A phenylalanine on a helix lay at the centre of the site on this target, the signal recognition particle 9 kDa protein from Galdieria. The binder was a nanobody, numbered here sequentially along its chain rather than by an antibody convention. A structure prediction model supplied every structure and binding outcome below; none was measured.

Target sequence: MVYLEEWPVFWSTVQRMYFNKPNKTRYSVKYRSKDGKITLKVTDDQECLQFMLHPNQDLEKLKTINAWFLANMSTLSTEKSAV

Starting nanobody: QVQLVESGGGSVQAGGSLRLSCAASGSISSNSPMGWYRQAPGKQRELVAAILTGGSTYYADFVKGRFTISRDNAKNTVYLQMNSLKPEDTAVYYCKALIPSGRSPGRYGDYWGQGTQVTVSS

The two are predicted to dock like this:
């Protein structure tokens, strides 16, 4: 489990993990009500990356990663056929 | 059916440049992630560079600014411009594409080219 302190390093590593193992890479968001911290977690069962957000400062980063994973998760095969 | 055809490999002296091309044919989206791996004799295949969904790029640390990946969406072709080549860059370079597969959203198949040899002599 690795907490990364710099967004560019975290984001670059997420992209590496996804390209290597797109079907194994999972993304989750954890909210800690005790101190209001938001943690992004990405894992492929071998590596586990975490990045801590400050909600007032980092909303665009959250939107970026959410939109990116949503786009990848919603892509359909161009070879599907009628059944 | 998707096919990846690599070109641009060859022999060059240290400090030289090569431009690899990977042309994708068949049913491929311009948003499909594509990238380059390399494999030297006796070593594991390693990721060199990739263009991912949304156009963002990844480069391995050993690239150190010497290589640039780019995409021509009209031709479904990805390029790897390799500058300041070193003997340790000698390897077979493989193109890889992530293509949506099956009926489930978010599932990908890995499609690979046949590889192109890059040889850098000192």
């Amino acid at each position: 489990m690795v907490y990364l302190e710099e967004w560019p390093v975290f984001w670059s590593t997420v992209q590496r993990m996804y390209f290597n193992k797109p079907n194994k890479t999972r993304y989750s968001v954890k909210y800690r009500s005790k101190d209001g911290k938001i943690t992004l977690k990405v894992t492929d069962d071998q590596e586990c990356l975490q990045f801590m957000l400050h909600p007032n400062q980092d909303l665009e980063k959250l939107k970026t990663i959410n939109a990116w994973f949503l786009a990848n998760m919603s892509t359909l095969s161009t070879e599907k056929s009628a059944v | 059916q998707v096919q990846l055809v690599e070109s641009g490999g060859g022999s060059v002296q240290a400090g030289g440049s090569l431009r690899l091309s990977c042309a994708a044919s068949g049913s491929i989206s311009s948003n499909s992630p594509m990238g380059w791996y390399r494999q030297a004799p006796g070593k594991q295949r390693e990721l060199v560079a990739a263009i991912l969904t949304g156009g963002s790029t990844y480069y391995a640390d050993f690239v150190k600014g010497r290589f640039t990946i780019s995409r021509d969406n009209a031709k479904n072709t990805v390029y790897l411009q390799m500058n300041s080549l070193k003997p340790e860059d000698t390897a077979v370079y493989y193109c890889k594409a992530l293509i949506p597969s099956g009926r489930s959203p978010g599932r990908y198949g890995d499609y690979w080219g046949q590889g192109t040899q890059v040889t850098v002599s000192s």

That phenylalanine, the target's Phe19, was surrounded by the binder's Pro33, Tyr37, Leu47, Ala50, Leu52, Lys96 and Leu98. Of the binding loops, CDR2 also reached a second target helix at Trp68, Ala71 and Asn72, while CDR3 lay along the target's loops at Pro22 to Asn23 and Ser74 to Ser77. Each variant was built on the running best, initially the starting design, and compared with it.

## Variant 1: tyrosine at 53

S27N, T53Y, P105L and G106F came first. Ser27 grazed the target's Thr78, Thr53 hydrogen-bonded to Trp68 and Asn72, Pro105 rested on Ser74 and Leu76, and the Gly106 backbone paired with Met73 and Thr75.

The variant was predicted to bind worse and was dropped. Tyr53 lay against the helix without hydrogen bonds, and the contacts from 105 and 106 largely vanished. Proline and glycine have unusual backbone preferences, so replacing both may have reshaped CDR3.

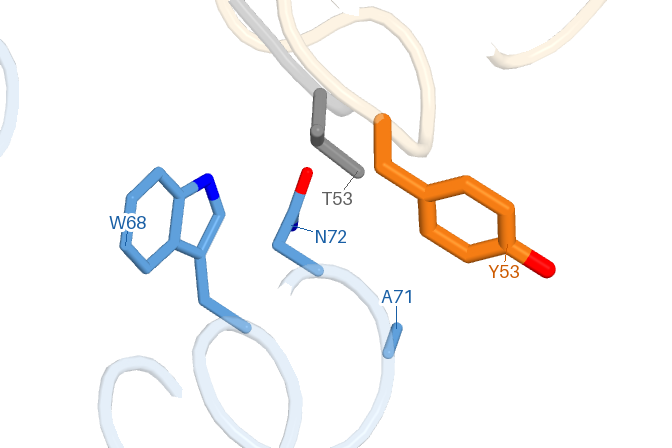
T53Y beside Trp68, Ala71 and Asn72, with the old side chain gray, the new one orange and target residues blue. These views use one predicted model apiece and draw its polar contacts as dashes; the text counts only contacts that most of the models share.

## Variant 2: phenylalanine at 52

M34L, L52F, T53V and D110E were combined. Leu52 packed against the target's Gln15, Phe19 and Trp68, and Thr53 against Ala71 and Asn72. Met34 and Asp110 only brushed Phe19 and Pro22, respectively.

Predicted affinity rose, and all four substitutions entered the running best. Phe52 extended to the target's Tyr18 and Asn72, Val53 kept threonine's packing with a backbone hydrogen bond to Asn72, and Glu110 settled on Pro22. A flat ring plausibly suited the aromatic patch between the helices, although no substitution was isolated.

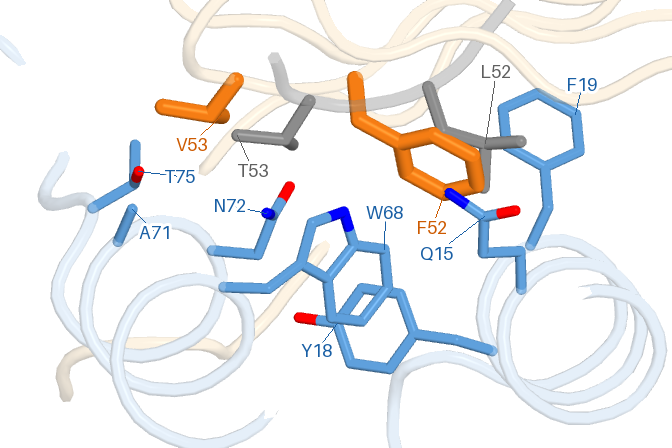
L52F and T53V among target residues Gln15, Tyr18, Phe19, Trp68, Ala71 and Asn72.

## Variant 3: phenylalanine at 108

Next came A50I, Y58L, G102D and Y108F. Ala50 touched the target's Phe19, Tyr58 covered Ser12, Gln15 and Arg16, and Gly102 skimmed Ser77. Tyr108 packed on Pro22 and hydrogen-bonded to Asn23 and the Asn72 backbone.

This set scored below the running best. Phe108, lacking a hydroxyl, lost the Asn72 bond, and Leu58 missed Gln15. Ile50 still met Phe19 but the binder's Leu47 no longer did, perhaps reflecting crowding.

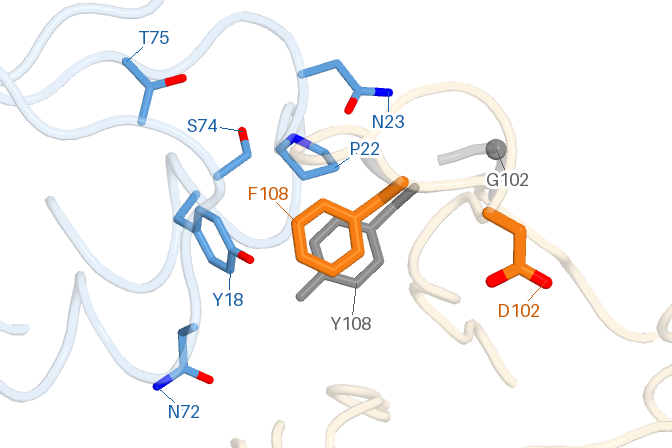
Y108F and G102D with target residues Tyr18, Pro22, Asn23 and Asn72.

## Variant 4: leucine at 33

P33L, G54R and R107Y altered each binding loop. Pro33 lay on the target's Phe19, Gly54 had no stable contact, and Arg107 grazed Asn23.

The result was expected to be a stronger binder and became the running best. Leu33 reached Tyr18 as well as Phe19, Arg54 packed on Ala71, and Tyr107 on Asn23. The binder's Tyr108 also gained a hydrogen bond to Thr75. Broader packing probably helped, but the credit could not be divided.

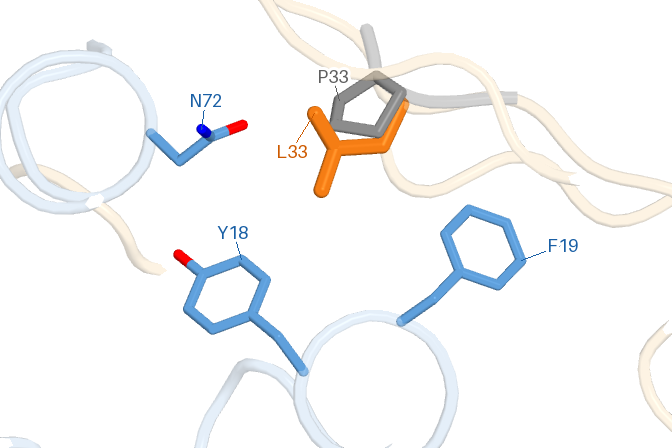
P33L near the target's Tyr18, Phe19 and Asn72.

## Variant 5: arginines in CDR3

V53P accompanied G102R, Y107R and Y108R. Val53 sat on the target's Ala71 and Asn72, Gly102 skimmed Ser77, Tyr107 met Asn23, and Tyr108 bridged Tyr18, Pro22, Asn23, Asn72 and Thr75.

Together they were predicted to be harmless, but without a gain they were not kept. Pro53 lost the backbone bond to Asn72. Arg108 retained the bonds to Asn23 and Asn72, suggesting that a long hydrogen-bond donor could stand in for tyrosine.

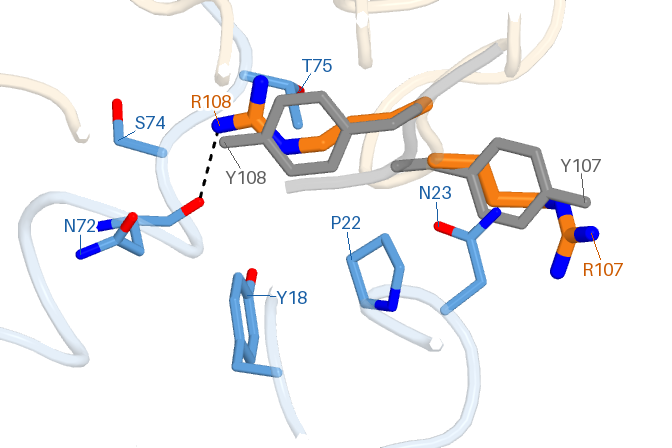
Y108R and Y107R with the target's Pro22, Asn23, Asn72 and Thr75.

## Variant 6: serine at 106

S29G, P100R and G106S replaced residues that, respectively, brushed the target's Thr78, packed on Leu76, and paired with the Met73 and Thr75 backbone.

Predicted affinity held about level, leaving the running best in place. Ser106 gave up the backbone pairing, while Arg100 hydrogen-bonded to the Asn72 backbone and packed on Met73. One attachment may have compensated for the other.

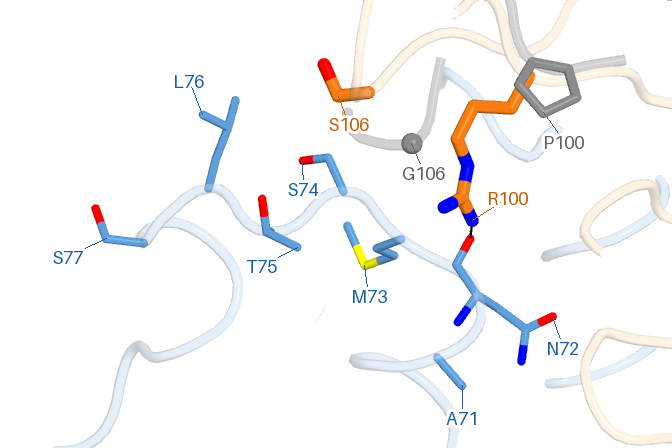
P100R and G106S along the target stretch from Ala71 to Ser77.

## Variant 7: tyrosine at 52

This variant carried F52Y, S56V, K96R and G102D. Phe52 filled the target's aromatic patch, Ser56 hydrogen-bonded to Trp68, Lys96 bonded to the backbone of Phe19 and Asn20, and Gly102 skimmed Ser77.

It was predicted to bind far worse. Tyr52 bonded to the Gln15 backbone but left Tyr18, Val56 lost the Trp68 bond, and Arg96 kept only its bond to Phe19. The centre seemed sensitive even to modest changes in shape and polarity.

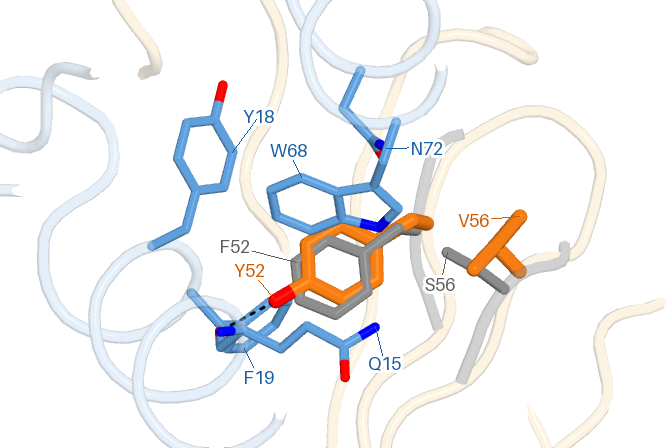
F52Y and S56V beside the target's Gln15, Tyr18, Phe19 and Trp68.

## Variant 8: tryptophan at 108

N31T, L33N, P100R and Y108W were introduced together. Asn31 touched the target's Thr75, Leu33 covered Tyr18 and Phe19, Pro100 met Leu76, and Tyr108 bridged Tyr18 and both loops.

The variant scored about even with the running best and was set aside. Asn33 hydrogen-bonded to Asn72, Trp108 to Tyr18, and Arg100 to the backbone of Ala71, Asn72 and Ser74. These bonds may have offset the binder's lost Phe52 packing on Tyr18 and Asn72.

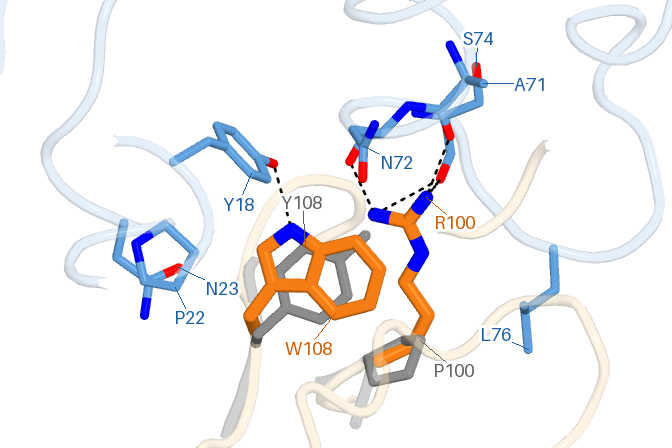
Y108W and P100R with target residues Tyr18, Pro22, Ala71, Asn72 and Ser74.

## Variant 9: isoleucine at 54

V53P and Y107R returned with R54I and S101N. Val53 and Arg54 shared the target's Ala71, Tyr107 lay on Asn23, and Ser101 grazed Ser77.

Predicted affinity fell. Ile54 added contact with Trp68, but the binder's Phe52 slipped off Tyr18 and Asn72. Since V53P and Y107R had been tolerated in variant 5, losing Arg54 was a plausible, unproven cause.

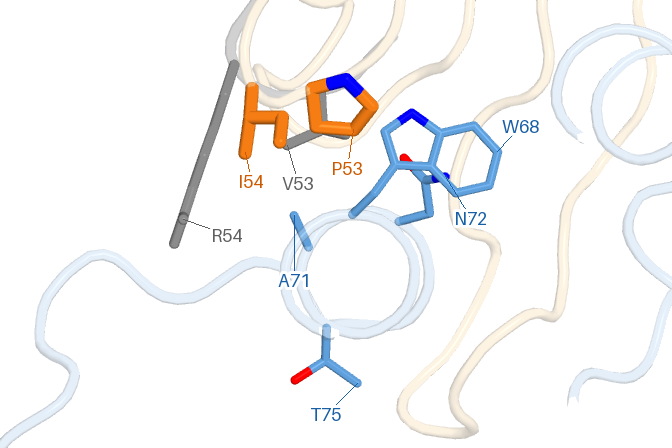
V53P and R54I against the target's Trp68, Ala71 and Asn72.

## Variant 10: arginine at 50

G35M and A50R enlarged small residues facing the target's Phe19, while S101H and G102S changed residues that skimmed Ser77.

The combination was predicted to be very harmful, and no reliable binding arrangement emerged. Long side chains at 35 and 50 probably took up the space that Phe19 needed.

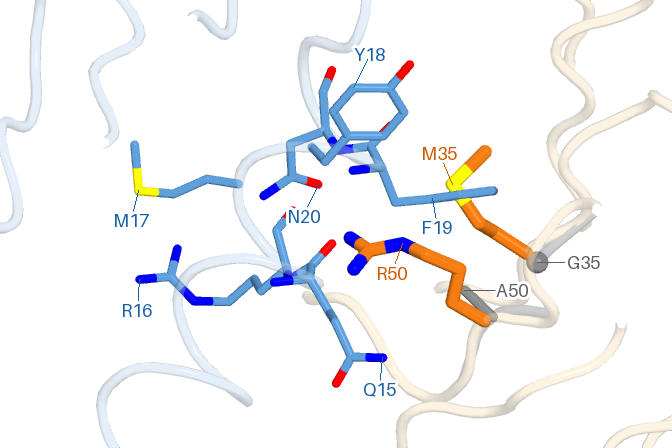
A50R and G35M, laid onto the earlier design's pose, near the target's Arg16, Phe19 and Asn20.

## Variant 11: arginine at 58

R54K, Y58R and S101P followed. Arg54 packed on the target's Ala71, Tyr58 lay across Ser12, Gln15 and Arg16, and Ser101 hardly met Ser77.

This variant scored far below the running best and could not be placed confidently on the target. Arg58 would have traded a ring for a positive charge beside the target's Arg16, a possible repulsion.

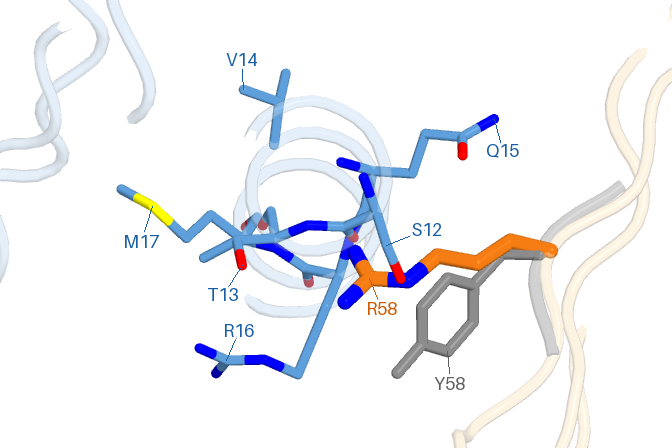
Y58R, laid onto the earlier design's pose, beside the target's Ser12, Gln15 and Arg16.

## Variant 12: arginine at 98

N31S, F52L and L98R were made together. Asn31 touched the target's Thr75, Phe52 spanned the two helices, and Leu98 packed against Phe19 and Pro22.

A much weaker binder was expected, with no dependable pose. Shrinking residue 52 while putting a charge at 98 likely undermined the nonpolar enclosure of Phe19.

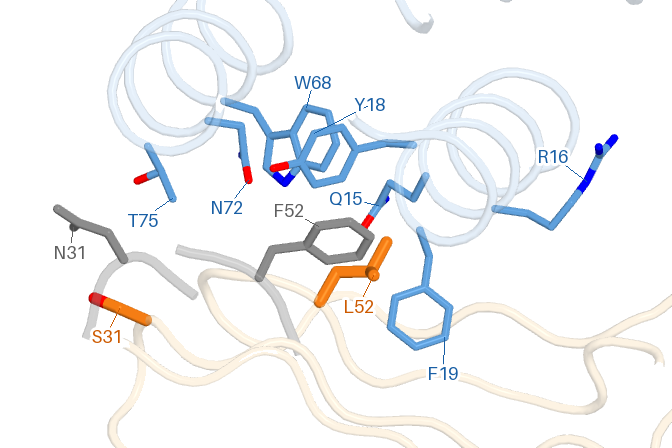
F52L and N31S with target residues Gln15, Tyr18, Phe19, Trp68 and Thr75.

## Variant 13: serines at 58 and 98

The substitutions were S56N, Y58S, L98S and G106R. Ser56 bonded to the target's Trp68, Tyr58 covered Gln15 and Arg16, Leu98 met Phe19 and Pro22, and Gly106 paired with Met73 and Thr75.

Predicted affinity fell steeply, and the pose was unresolved. Serine was probably too small to replace the packing of either Tyr58 or Leu98.

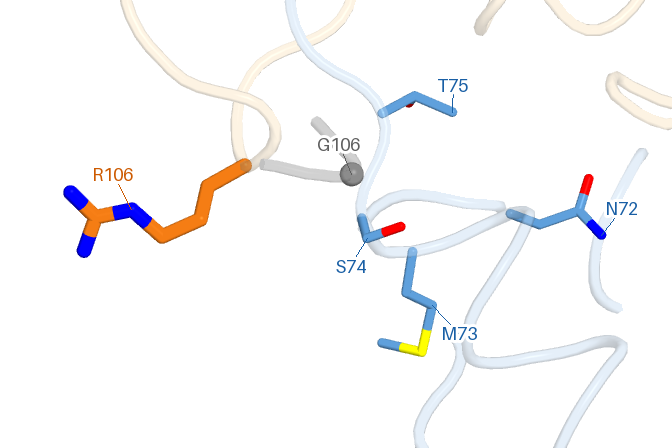
G106R, laid onto the earlier design's pose, by the target's Met73, Ser74 and Thr75.

## Variant 14: tryptophan at 52

F52W joined G102Y, P105Q and G106A. Phe52 occupied the target's aromatic patch, Gly102 skimmed Ser77, and Pro105 and Gly106 held the stretch from Met73 to Leu76.

The design was predicted to bind worse. Trp52 kept phenylalanine's partners and added a hydrogen bond to Gln15, but Gln105 and Ala106 largely let go, and the binder's Ser56 lost Trp68. As in variant 1, the CDR3 changes may have been responsible.

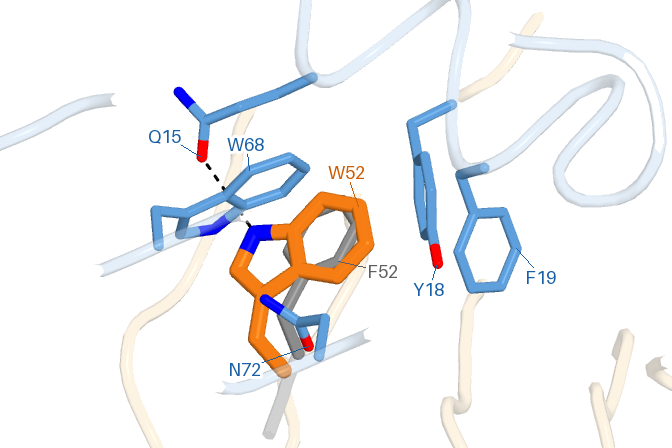
F52W among the target's Gln15, Tyr18, Phe19, Trp68 and Asn72.

## Variant 15: phenylalanine at 33

L33F came with S101R and S104T. Leu33 packed on the target's Tyr18 and Phe19, whereas the serines only brushed the loop from Thr75 to Ser77.

The variant scored far below the running best. Phe33 reached Asn72, but the binder's Phe52 lost that residue and Val53 lost Ala71. The larger ring may have displaced its neighbours, so a new contact was not necessarily a gain.

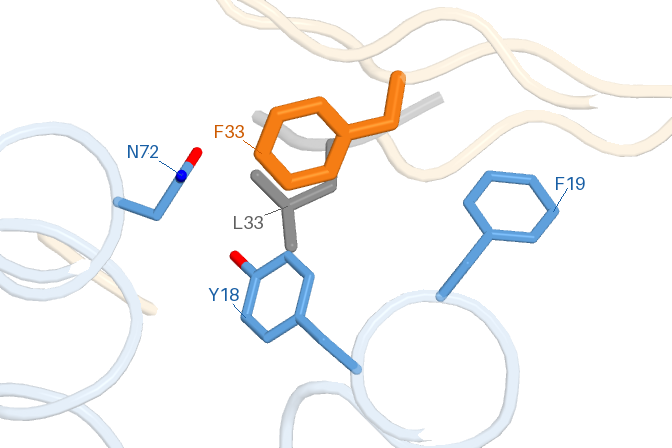
L33F next to the target's Tyr18, Phe19 and Asn72.

## Variant 16: glutamine at 108

G35M, A50M, K96I and Y108Q were combined. Gly35 and Ala50 faced the target's Phe19, Lys96 bonded to the backbone of Phe19 and Asn20, and Tyr108 bridged Tyr18 and both loops.

Binding was predicted to be far worse, and no convincing complex formed. The methionines could have crowded Phe19, and isoleucine could not supply lysine's hydrogen bonds.

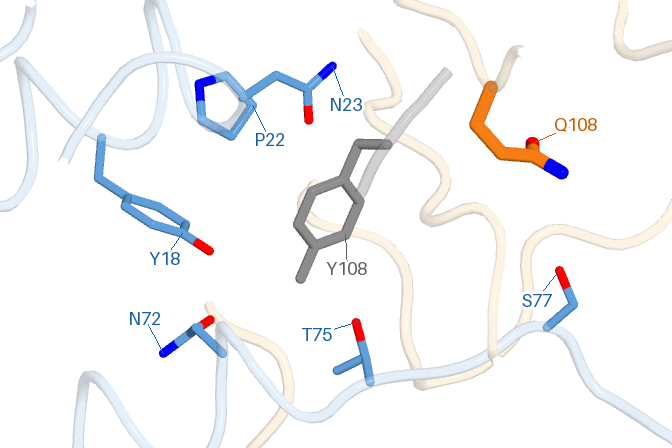
Y108Q, laid onto the earlier design's pose, near the target's Tyr18, Pro22, Asn23 and Asn72.

## Variant 17: isoleucine at 108

S56A, S101R, S104N and Y108I came next. Ser56 bonded to the target's Trp68, Ser101 and Ser104 skimmed the loop around Leu76, and Tyr108 hydrogen-bonded to Asn23, Asn72 and Thr75.

Predicted affinity was essentially unchanged, and the running best stayed. Ile108 packed on Pro22 and Leu76 and kept the backbone bond to Asn23, so neither the Tyr108 nor the Ser56 hydroxyl seemed essential. Tolerance of S101R here also pointed toward L33F as the problem in variant 15.

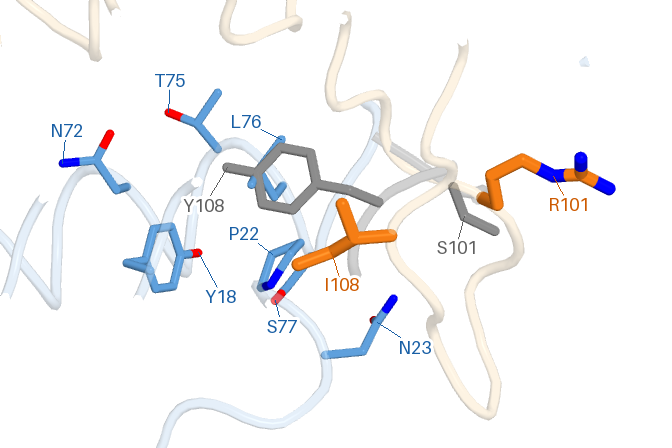
Y108I and S101R with the target's Pro22, Asn23, Leu76 and Ser77.

## Variant 18: histidine at 58

F52L was paired with Y58H and S101T. Phe52 linked the target's two helices, Tyr58 covered Ser12, Gln15 and Arg16, and Ser101 grazed Ser77.

This was expected to be a far weaker binder. Leu52 retained only Gln15 and Phe19, and His58 lost Arg16. The smaller side chains apparently left the helices poorly covered.

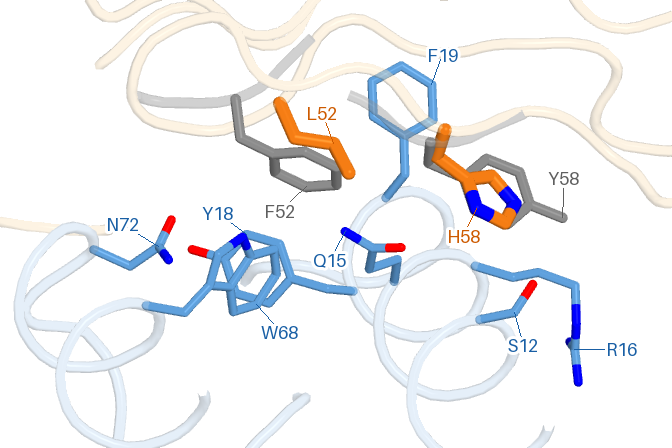
F52L and Y58H with the target's Ser12, Gln15, Arg16, Phe19 and Trp68.

## Variant 19: glutamine at 31

N31Q, A50M and K96I replaced a residue touching the target's Thr75 and two that bordered Phe19.

Predicted affinity fell sharply, with no trustworthy pose. A50M and K96I had also appeared in variant 16, which cast suspicion on that pair without separating them.

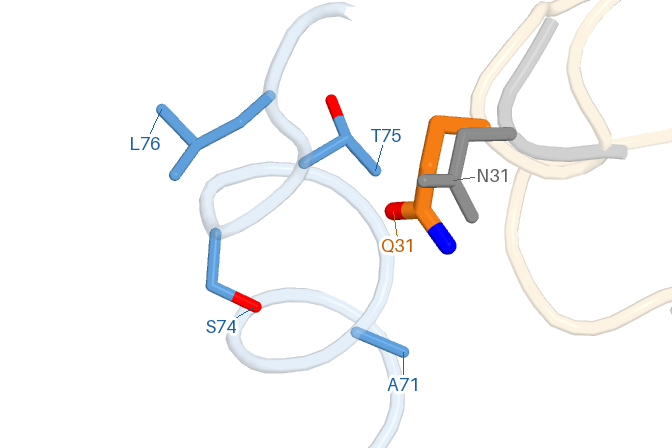
N31Q, laid onto the earlier design's pose, near the target's Ser74, Thr75 and Leu76.

## What the predictions favored

The best design overall was variant 4, carrying P33L, M34L, L52F, T53V, G54R, R107Y and D110E. It was predicted to bind far better than the start, with moderate confidence in its interface.

Final sequence: QVQLVESGGGSVQAGGSLRLSCAASGSISSNSLLGWYRQAPGKQRELVAAIFVRGSTYYADFVKGRFTISRDNAKNTVYLQMNSLKPEDTAVYYCKALIPSGRSPGYYGEYWGQGTQVTVSS

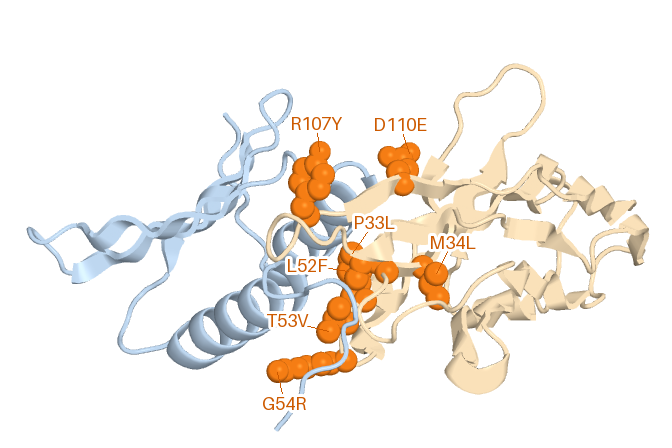
The whole final complex, with the target pale blue, the binder pale orange and side chains that differ from the start as orange spheres.

Because substitutions came in groups, the preferences at single positions remained inferences. Above all, the predictions favored a close-fitting pocket for the target's Phe19: small residues at binder positions 35 and 50, leucines at 33 and 98, phenylalanine at 52, and Lys96 bonding to the target backbone. The framework's Tyr37 and Leu47 completed the pocket but were never varied.

Around it, the predictions favored Tyr58 across the target's Gln15 and Arg16, and Val53 and Arg54 against Ala71. CDR3 was more forgiving: position 108 accepted arginine, tryptophan or isoleucine, each keeping the backbone bond to Asn23. The changes to avoid were bulk at 35 or 50, phenylalanine at 33, smaller residues at 52 or 58, positive charge at 58 or 98, loss of Lys96 or Leu98, and replacement of Pro105 and Gly106 together.